Designing a nanobody against a PC4-like domain

The chemical problem at this site is how to cover a surface that mixes charged side chains, nonpolar patches and exposed strand backbone. Each polar group that a binder buries gives up its water and needs a new partner. The target is the transcriptional coactivator p15 (PC4) C-terminal domain-containing protein from unclassified Candidatus Margulisiibacteriota, possibly just one domain of it, and the binder is a 124-residue nanobody. All structures and binding outcomes here are computed predictions, not measurements.

Target sequence: MSDNQIKEIGFIEKNNKSRYVVTTTEWRNNHYFDIREYYVDDGDEWKPTKKGVRLSVEFLPELMDMLKKVEIDTKVKKE

Starting nanobody: QVQLVESGGGLVQAGDSLRLACAASGIDISIYEMGWFRQAPGKEREYIARISGSNGSTYYADSVKGRYTISRDNAKNTAYLQMNSLKPEDTANYYCAAATVYRRLTGAKNANYWGQGTQVTVSS

In silico complex, binder last:
């Protein structure tokens, strides 16, 4: 197969005009993970921006392990 | 295959409350934008509320702000619309809708999936 196959994994609403979208893409036997900021256009369609990261899914287990170590600093509001 | 099934409609009197439910299958509503629209006879479908993103951000049309509350229960794969202080003008067929991450669910043409609708009739 030579076509892209995109799978929508989910999204995080940043605000009414901006969101982070997580997708995976399969292309020519490669499988990519993408997390990217999207903005809404005049036609109420969300479009990707240059702000994002794309990596091969083979690196996801290692990335997820590192993300688990990112702790309390992202949740804490009270001091 | 995707199904959205609304329930909870009926005949009520002005001032009453109703809670609508939209049970989804074939999609995970936690990764979709879910919304409610309504259509009175002779009118176009009107956007009334949506719930968006993993954090559940909510938005409302001015016509229902303060009276309606959208919510969801991801474990039950179900979205809800709590309607309070109902008026005869709220009489309509109420539709659940879902949109992918690529569409903002503020207009009927932006929905990827629709339910069959549930009738709400508010008598004076």
């Amino acid at each position: 197969m030579s076509d892209n196959q995109i799978k929508e994994i989910g999204f995080i609403e940043k605000n009414n005009k901006s969101r982070y979208v997580v997708t995976t893409t399969e292309w020519r036997n490669n499988h990519y993970f993408d997390i990217r900021e999207y903005y809404v256009d005049d036609g109420d369609e969300w479009k990707p921006t240059k702000k994002g990261v794309r990596l091969s899914v083979e690196f996801l287990p290692e990335l997820m392990d590192m993300l688990k170590k990112v702790e309390i600093d992202t949740k804490v509001k009270k001091e | 295959q995707v199904q959205l099934v609304e329930s909870g409609g009926g005949l009520v009197q002005a001032g009453d409350s109703l809670r609508l439910a939209c049970a989804a299958s074939g999609i995970d509503i936690s990764i979709y934008e879910m919304g409610w629209f309504r259509q009175a006879p002779g009118k176009e479908r009107e956007y009334i509320a949506r719930i968006s993103g993993s954090n559940g951000s909510t938005y409302y049309a001015d016509s229902v702000k303060g009276r309606y509350t959208i919510s969801r229960d991801n474990a039950k794969n179900t979205a809800y619309l709590q309607m309070n202080s109902l008026k005869p003008e709220d009489t309509a067929n109420y539709y659940c809708a879902a949109a992918t991450v690529y569409r903002r669910l503020t207009g009927a043409k932006n929905a990827n999936y629709w339910g069959q609708g549930t009738q709400v009739t508010v008598s004076s």

Residues are numbered sequentially along each chain, not by an antibody scheme. At the start, the nanobody's CDR2 lies against target F11, E13 and N16, while CDR3 reaches from target E8 across to D44 and W46. Every change is made in the nanobody, and each design is built on and compared with the current lead, initially the starting sequence.

The I31T/Y102T variant is predicted to bind less tightly than the current lead. In the lead, I31 in CDR1 rests against target I9 and G10. Y102 in CDR3 lies along target E8 and Y38, hydrogen-bonds to E8 and pairs its backbone with target W46. The variant cannot be placed reliably on the target. Smaller threonines probably leave these surfaces uncovered, though the two effects cannot be separated.

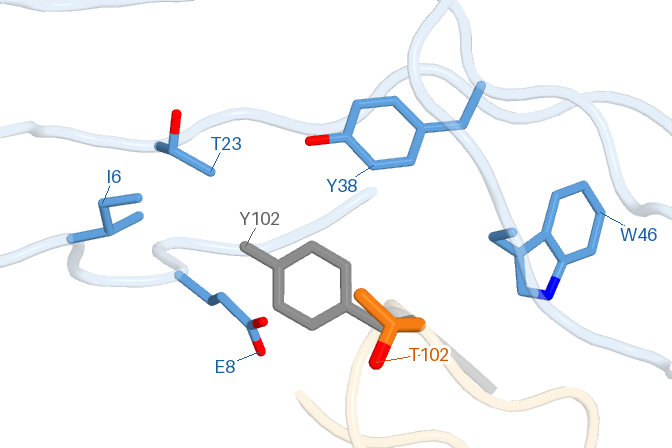
Y102T near target E8, Y38 and W46, with the old side chain in gray, the new one in orange and target residues in blue. Only one of the repeated predictions is pictured each time, with dashes for its possible hydrogen bonds; the text follows the consensus of the predictions, so the two can differ.

G107R yields a binder that is modelled to grip the target far more firmly than the current lead. The CDR3 glycine has no lasting contact, whereas arginine forms a salt bridge with target D44 and a hydrogen bond to the backbone of target D42. A long, positive side chain seems well suited to this acidic turn. Elsewhere, nanobody R50 gains a salt bridge with target E13 but also nears the like-charged target R19. G107R is carried forward.

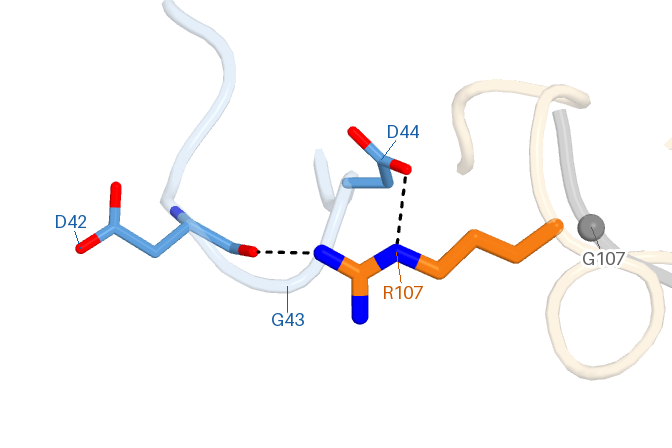
G107R beside target D42, G43 and D44.

The Y59Q variant's predicted binding underperforms the current lead. This CDR2 tyrosine hydrogen-bonds to target E13 and lies against both E13 and N16, while glutamine keeps no consistent contact. A few contacts appear elsewhere, but nanobody R50 and R104 lose their hydrogen bonds to target N16, and S52 loses its bond to target R19. The rigid ring may help organize this polar network.

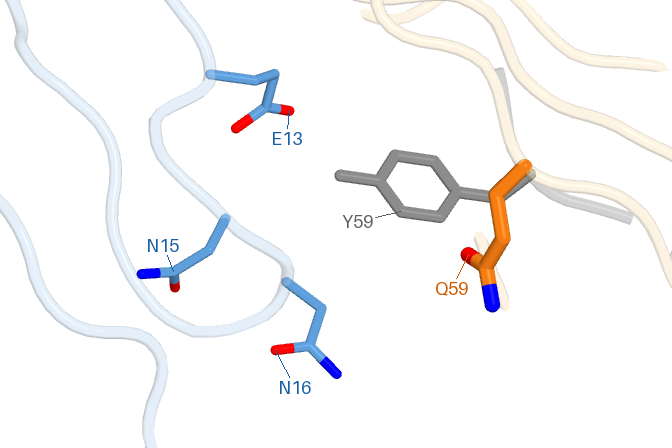
Y59Q with target E13, N15 and N16.

The G53L variant is expected to bind much less tightly than the current lead. G53 in CDR2 only grazes target F11 and E13, yet with leucine there the complex has no dependable arrangement. The likely reason is that the loop needs glycine's small size or backbone freedom to approach the target strand.

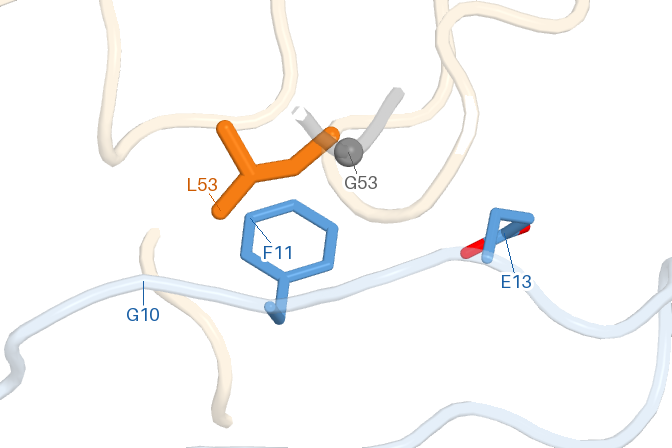
G53L laid onto the earlier design's pose, with target G10, F11 and E13.

S57L gives a binder with a firmer computed grip than the current lead. Both serine and leucine at this CDR2 position lean on target E13, and nearby nanobody Y59 gains a hydrogen bond to the backbone of target N15. Glutamate has a hydrocarbon stem beneath its charged tip, and leucine plausibly covers that stem better. S57L joins G107R in the lead.

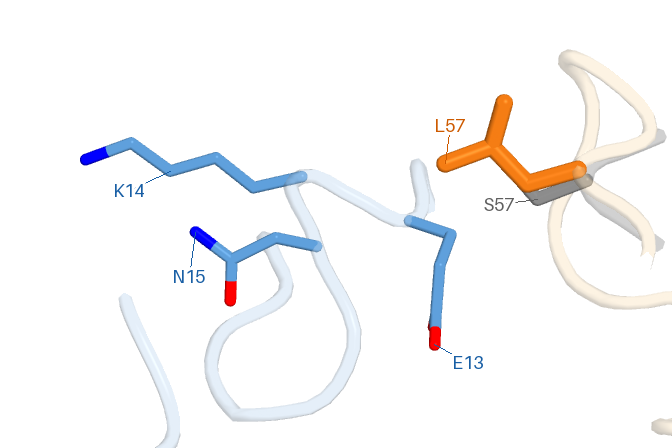
S57L alongside target E13, K14 and N15.

The G53I variant's modelled binding falls far short of the current lead. Glycine's light touch on target F11 and E13 again gives way to an uncertain placement of the nanobody. Isoleucine branches right next to the backbone, so it probably crowds the loop as leucine does.

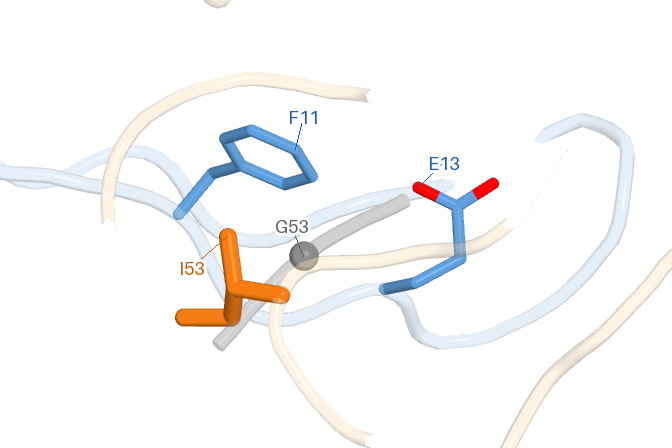
G53I next to target F11 and E13.

The Y32N/N55R variant is predicted to bind far more weakly than the current lead. In CDR1, asparagine trades Y32's glancing contact with target F11 for a hydrogen bond to the backbone of target I9. In CDR2, arginine keeps N55's bond to the backbone of target E13 and also reaches target I12 and the K14 backbone. However, nanobody S52 loses its packing against target E13, and S54 and Y59 lose bonds to the backbone of target F11 and N15. The new contacts may come at the cost of CDR2's fit, with neither change singled out.

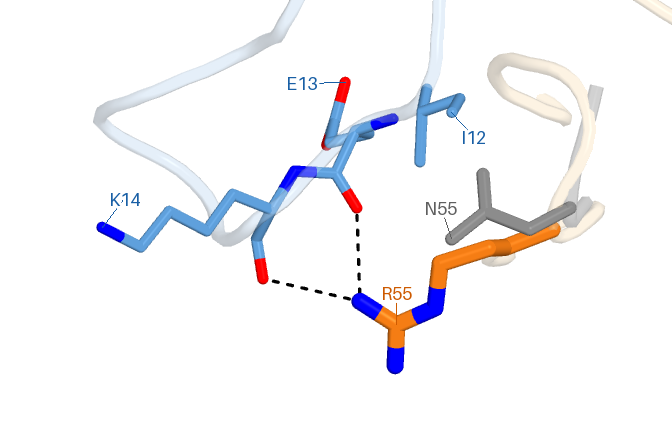
N55R with target I12, E13 and K14.

I31L/L57P yields a binder expected to hold the target much less firmly than the current lead. Where I31 sits against target G10, leucine merely brushes the target strand from E8 to F11. Proline still touches target E13, but nanobody Y59 loses its bond to the backbone of target N15. Looser CDR1 packing, a CDR2 backbone constrained by proline, or both could be responsible.

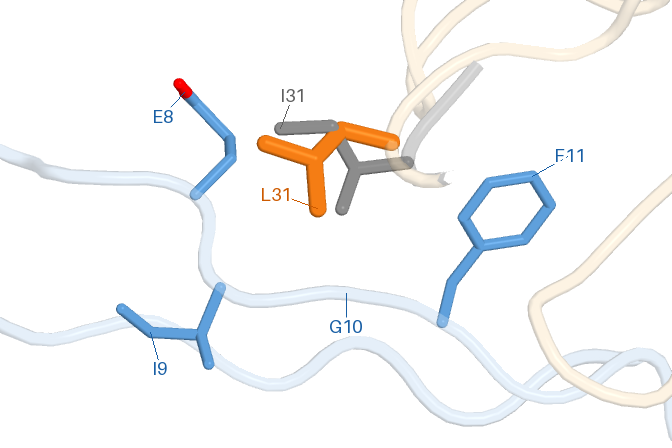
I31L facing target E8, I9, G10 and F11.

In predicted binding, the R103I/N110P variant trails the current lead by a wide margin. Both CDR3 residues are peripheral: R103 skims target R19, D44 and W46, and N110 skims target G43 and D44. Isoleucine stays just as marginal and proline loses touch, while nanobody Y102 loses its hydrogen bond to target E8. The direct contacts explain little, but removing a positive charge near acidic residues or reshaping the loop may matter.

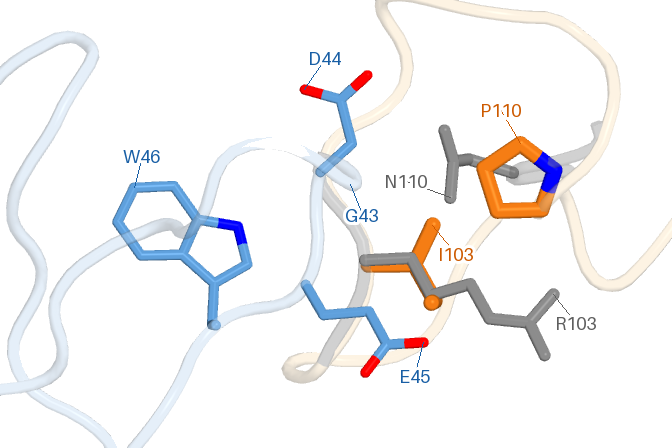
R103I and N110P near target G43, D44, E45 and W46.

The L57D variant is computed to bind much less tightly than the current lead. Leucine's contact with target E13 disappears, and nanobody R50 loses its salt bridge to E13 and its hydrogen bond to target N16. Aspartate probably fares badly because it replaces a nonpolar cover with a negative charge next to a glutamate.

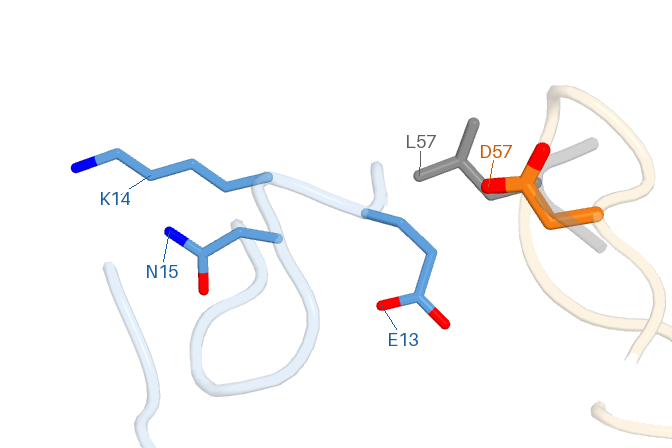
L57D alongside target E13, K14 and N15.

L57M yields a binder predicted to grip about as firmly as the current lead. Methionine rests on target E13 just as leucine does. Together with the serine and aspartate results, this suggests that the position wants a fairly large nonpolar side chain more than one exact shape. The lead keeps leucine.

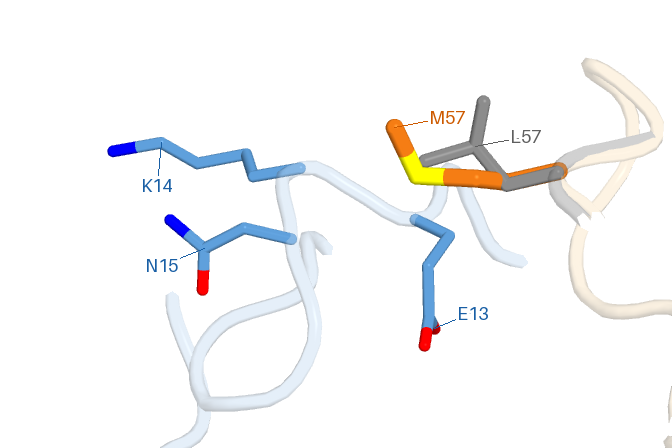
L57M alongside target E13, K14 and N15.

The S54G/N55S variant's expected binding greatly underperforms the current lead. S54 hydrogen-bonds to the backbone of target F11, partly through its own backbone, whereas glycine is left with only a faint contact. Serine at 55 preserves the bond to the backbone of target E13, but nanobody S52 loses its bonds to target E13 and R19. A floppier CDR2 tip could explain this, although neither change is tested alone.

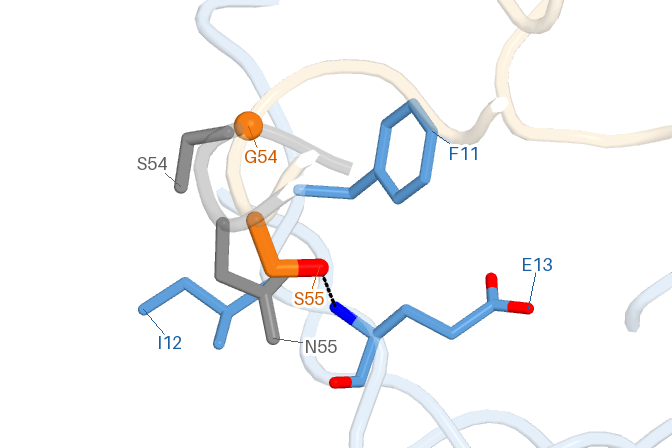
S54G and N55S along target F11, I12 and E13.

The G53W variant is modelled to bind far less tightly than the current lead. Where glycine passes close to target F11 and E13, tryptophan leaves the nanobody without a credible placement. As with leucine and isoleucine, there appears to be no room for a bulky side chain.

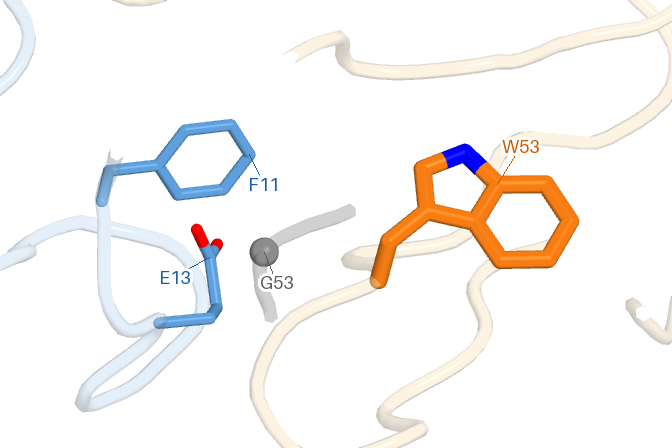
G53W next to target F11 and E13.

Y102M/R103M gives a binder with a much weaker predicted hold than the current lead. M102 retains the contacts with target E8 and Y38 and the backbone pairing with target W46, but lacks the hydroxyl that bonds to E8. M103 settles against target E45 without arginine's complementary charge, and nanobody R104 comes near the like-charged target K17. Any of these could contribute, so the loss cannot be assigned to one change.

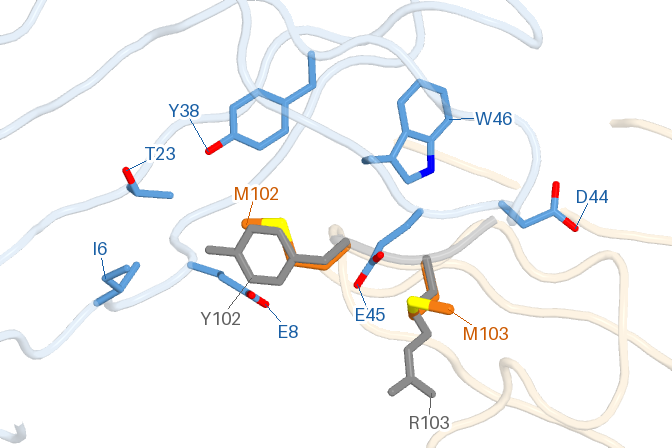
Y102M and R103M among target E8, Y38, D44, E45 and W46.

The S52D variant's computed binding falls far below that of the current lead. S52 in CDR2 lies against target E13 and hydrogen-bonds to both E13 and target R19; with aspartate, no reliable complex emerges. A hydroxyl can donate to the glutamate and accept from the arginine. A carboxylate could suit R19, but probably repels E13 and crowds the space.

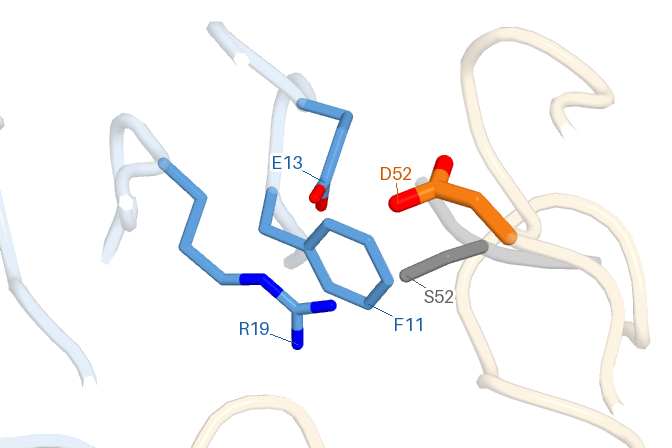
S52D with target F11, E13 and R19.

The D28T/N110K variant is predicted to bind more tightly than the current lead. Neither aspartate nor threonine at CDR1 position 28 makes a lasting contact. N110 only skims target G43 and D44, whereas lysine hydrogen-bonds to the G43 backbone, lies along D44 and forms a salt bridge with target E45. The contacts point toward the lysine, but removing a negative charge at 28 may also help, and neither is tested alone. Both changes are carried forward.

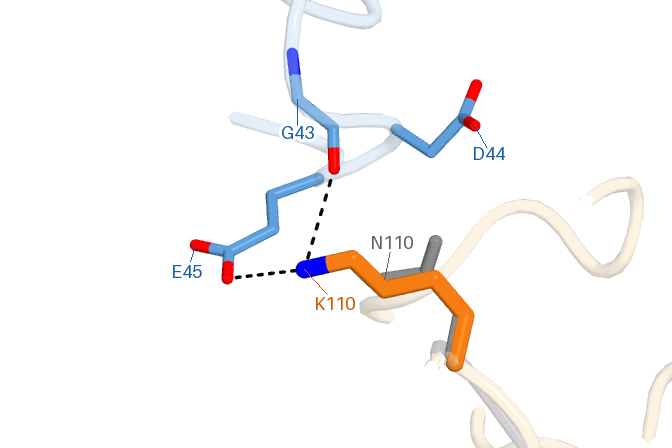
N110K beside target G43, D44 and E45.

R50H yields a binder expected to grip less firmly than the current lead. R50 in CDR2 hydrogen-bonds to target N16, while the shorter, mostly neutral histidine makes no sustained contact. Nanobody E33 gains a hydrogen bond to target W46, which apparently does not make up for arginine's reach and charge.

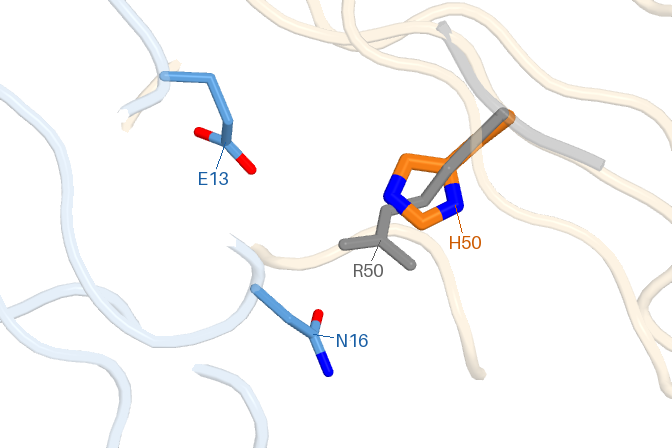
R50H with target E13 and N16.

The best design overall is D28T/S57L/G107R/N110K. It has a confidently modelled interface and is predicted to bind far more tightly than the starting nanobody.

Final nanobody: QVQLVESGGGLVQAGDSLRLACAASGITISIYEMGWFRQAPGKEREYIARISGSNGLTYYADSVKGRYTISRDNAKNTAYLQMNSLKPEDTANYYCAAATVYRRLTRAKKANYWGQGTQVTVSS

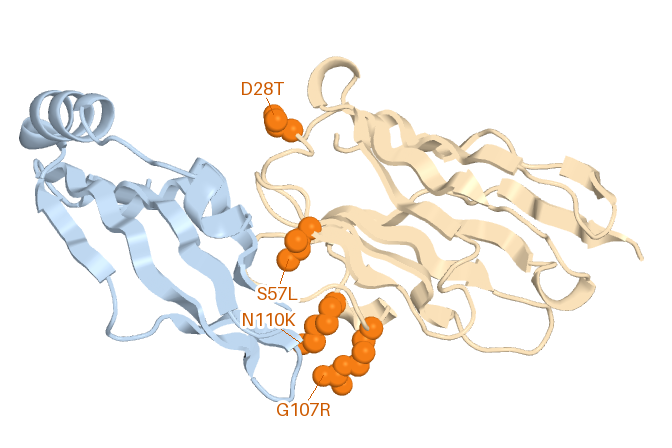
The whole final complex, with the target in pale blue, the nanobody in pale orange and side chains that differ from the start as orange spheres.

The predictions favor long, positive side chains facing the target's acidic D42 to E45 stretch, where they can meet both carboxylates and backbone. Nanobody R107 has the clearest support, with K110 alongside it and R104 and T106 also holding target D44. In the rest of CDR3, V101 covers target E8, F11 and V21, and Y102 offers a ring and a hydroxyl to target E8 and Y38. Designs replacing Y102 or R103 fare worse, though always with a second change present.

Around target F11, E13, N16 and R19, the predictions favor a close-fitting CDR2: a small hydroxyl at 52, glycine at 53, S54 and N55 bonding to the target backbone, leucine or methionine at 57, tyrosine at 59 and arginine at 50. In CDR1, I31 supplies nonpolar contact with target G10. They disfavor bulk at 53, negative charge at 52 or 57 next to target E13, and substitutions that give up the hydrogen bonds of R50 and Y59.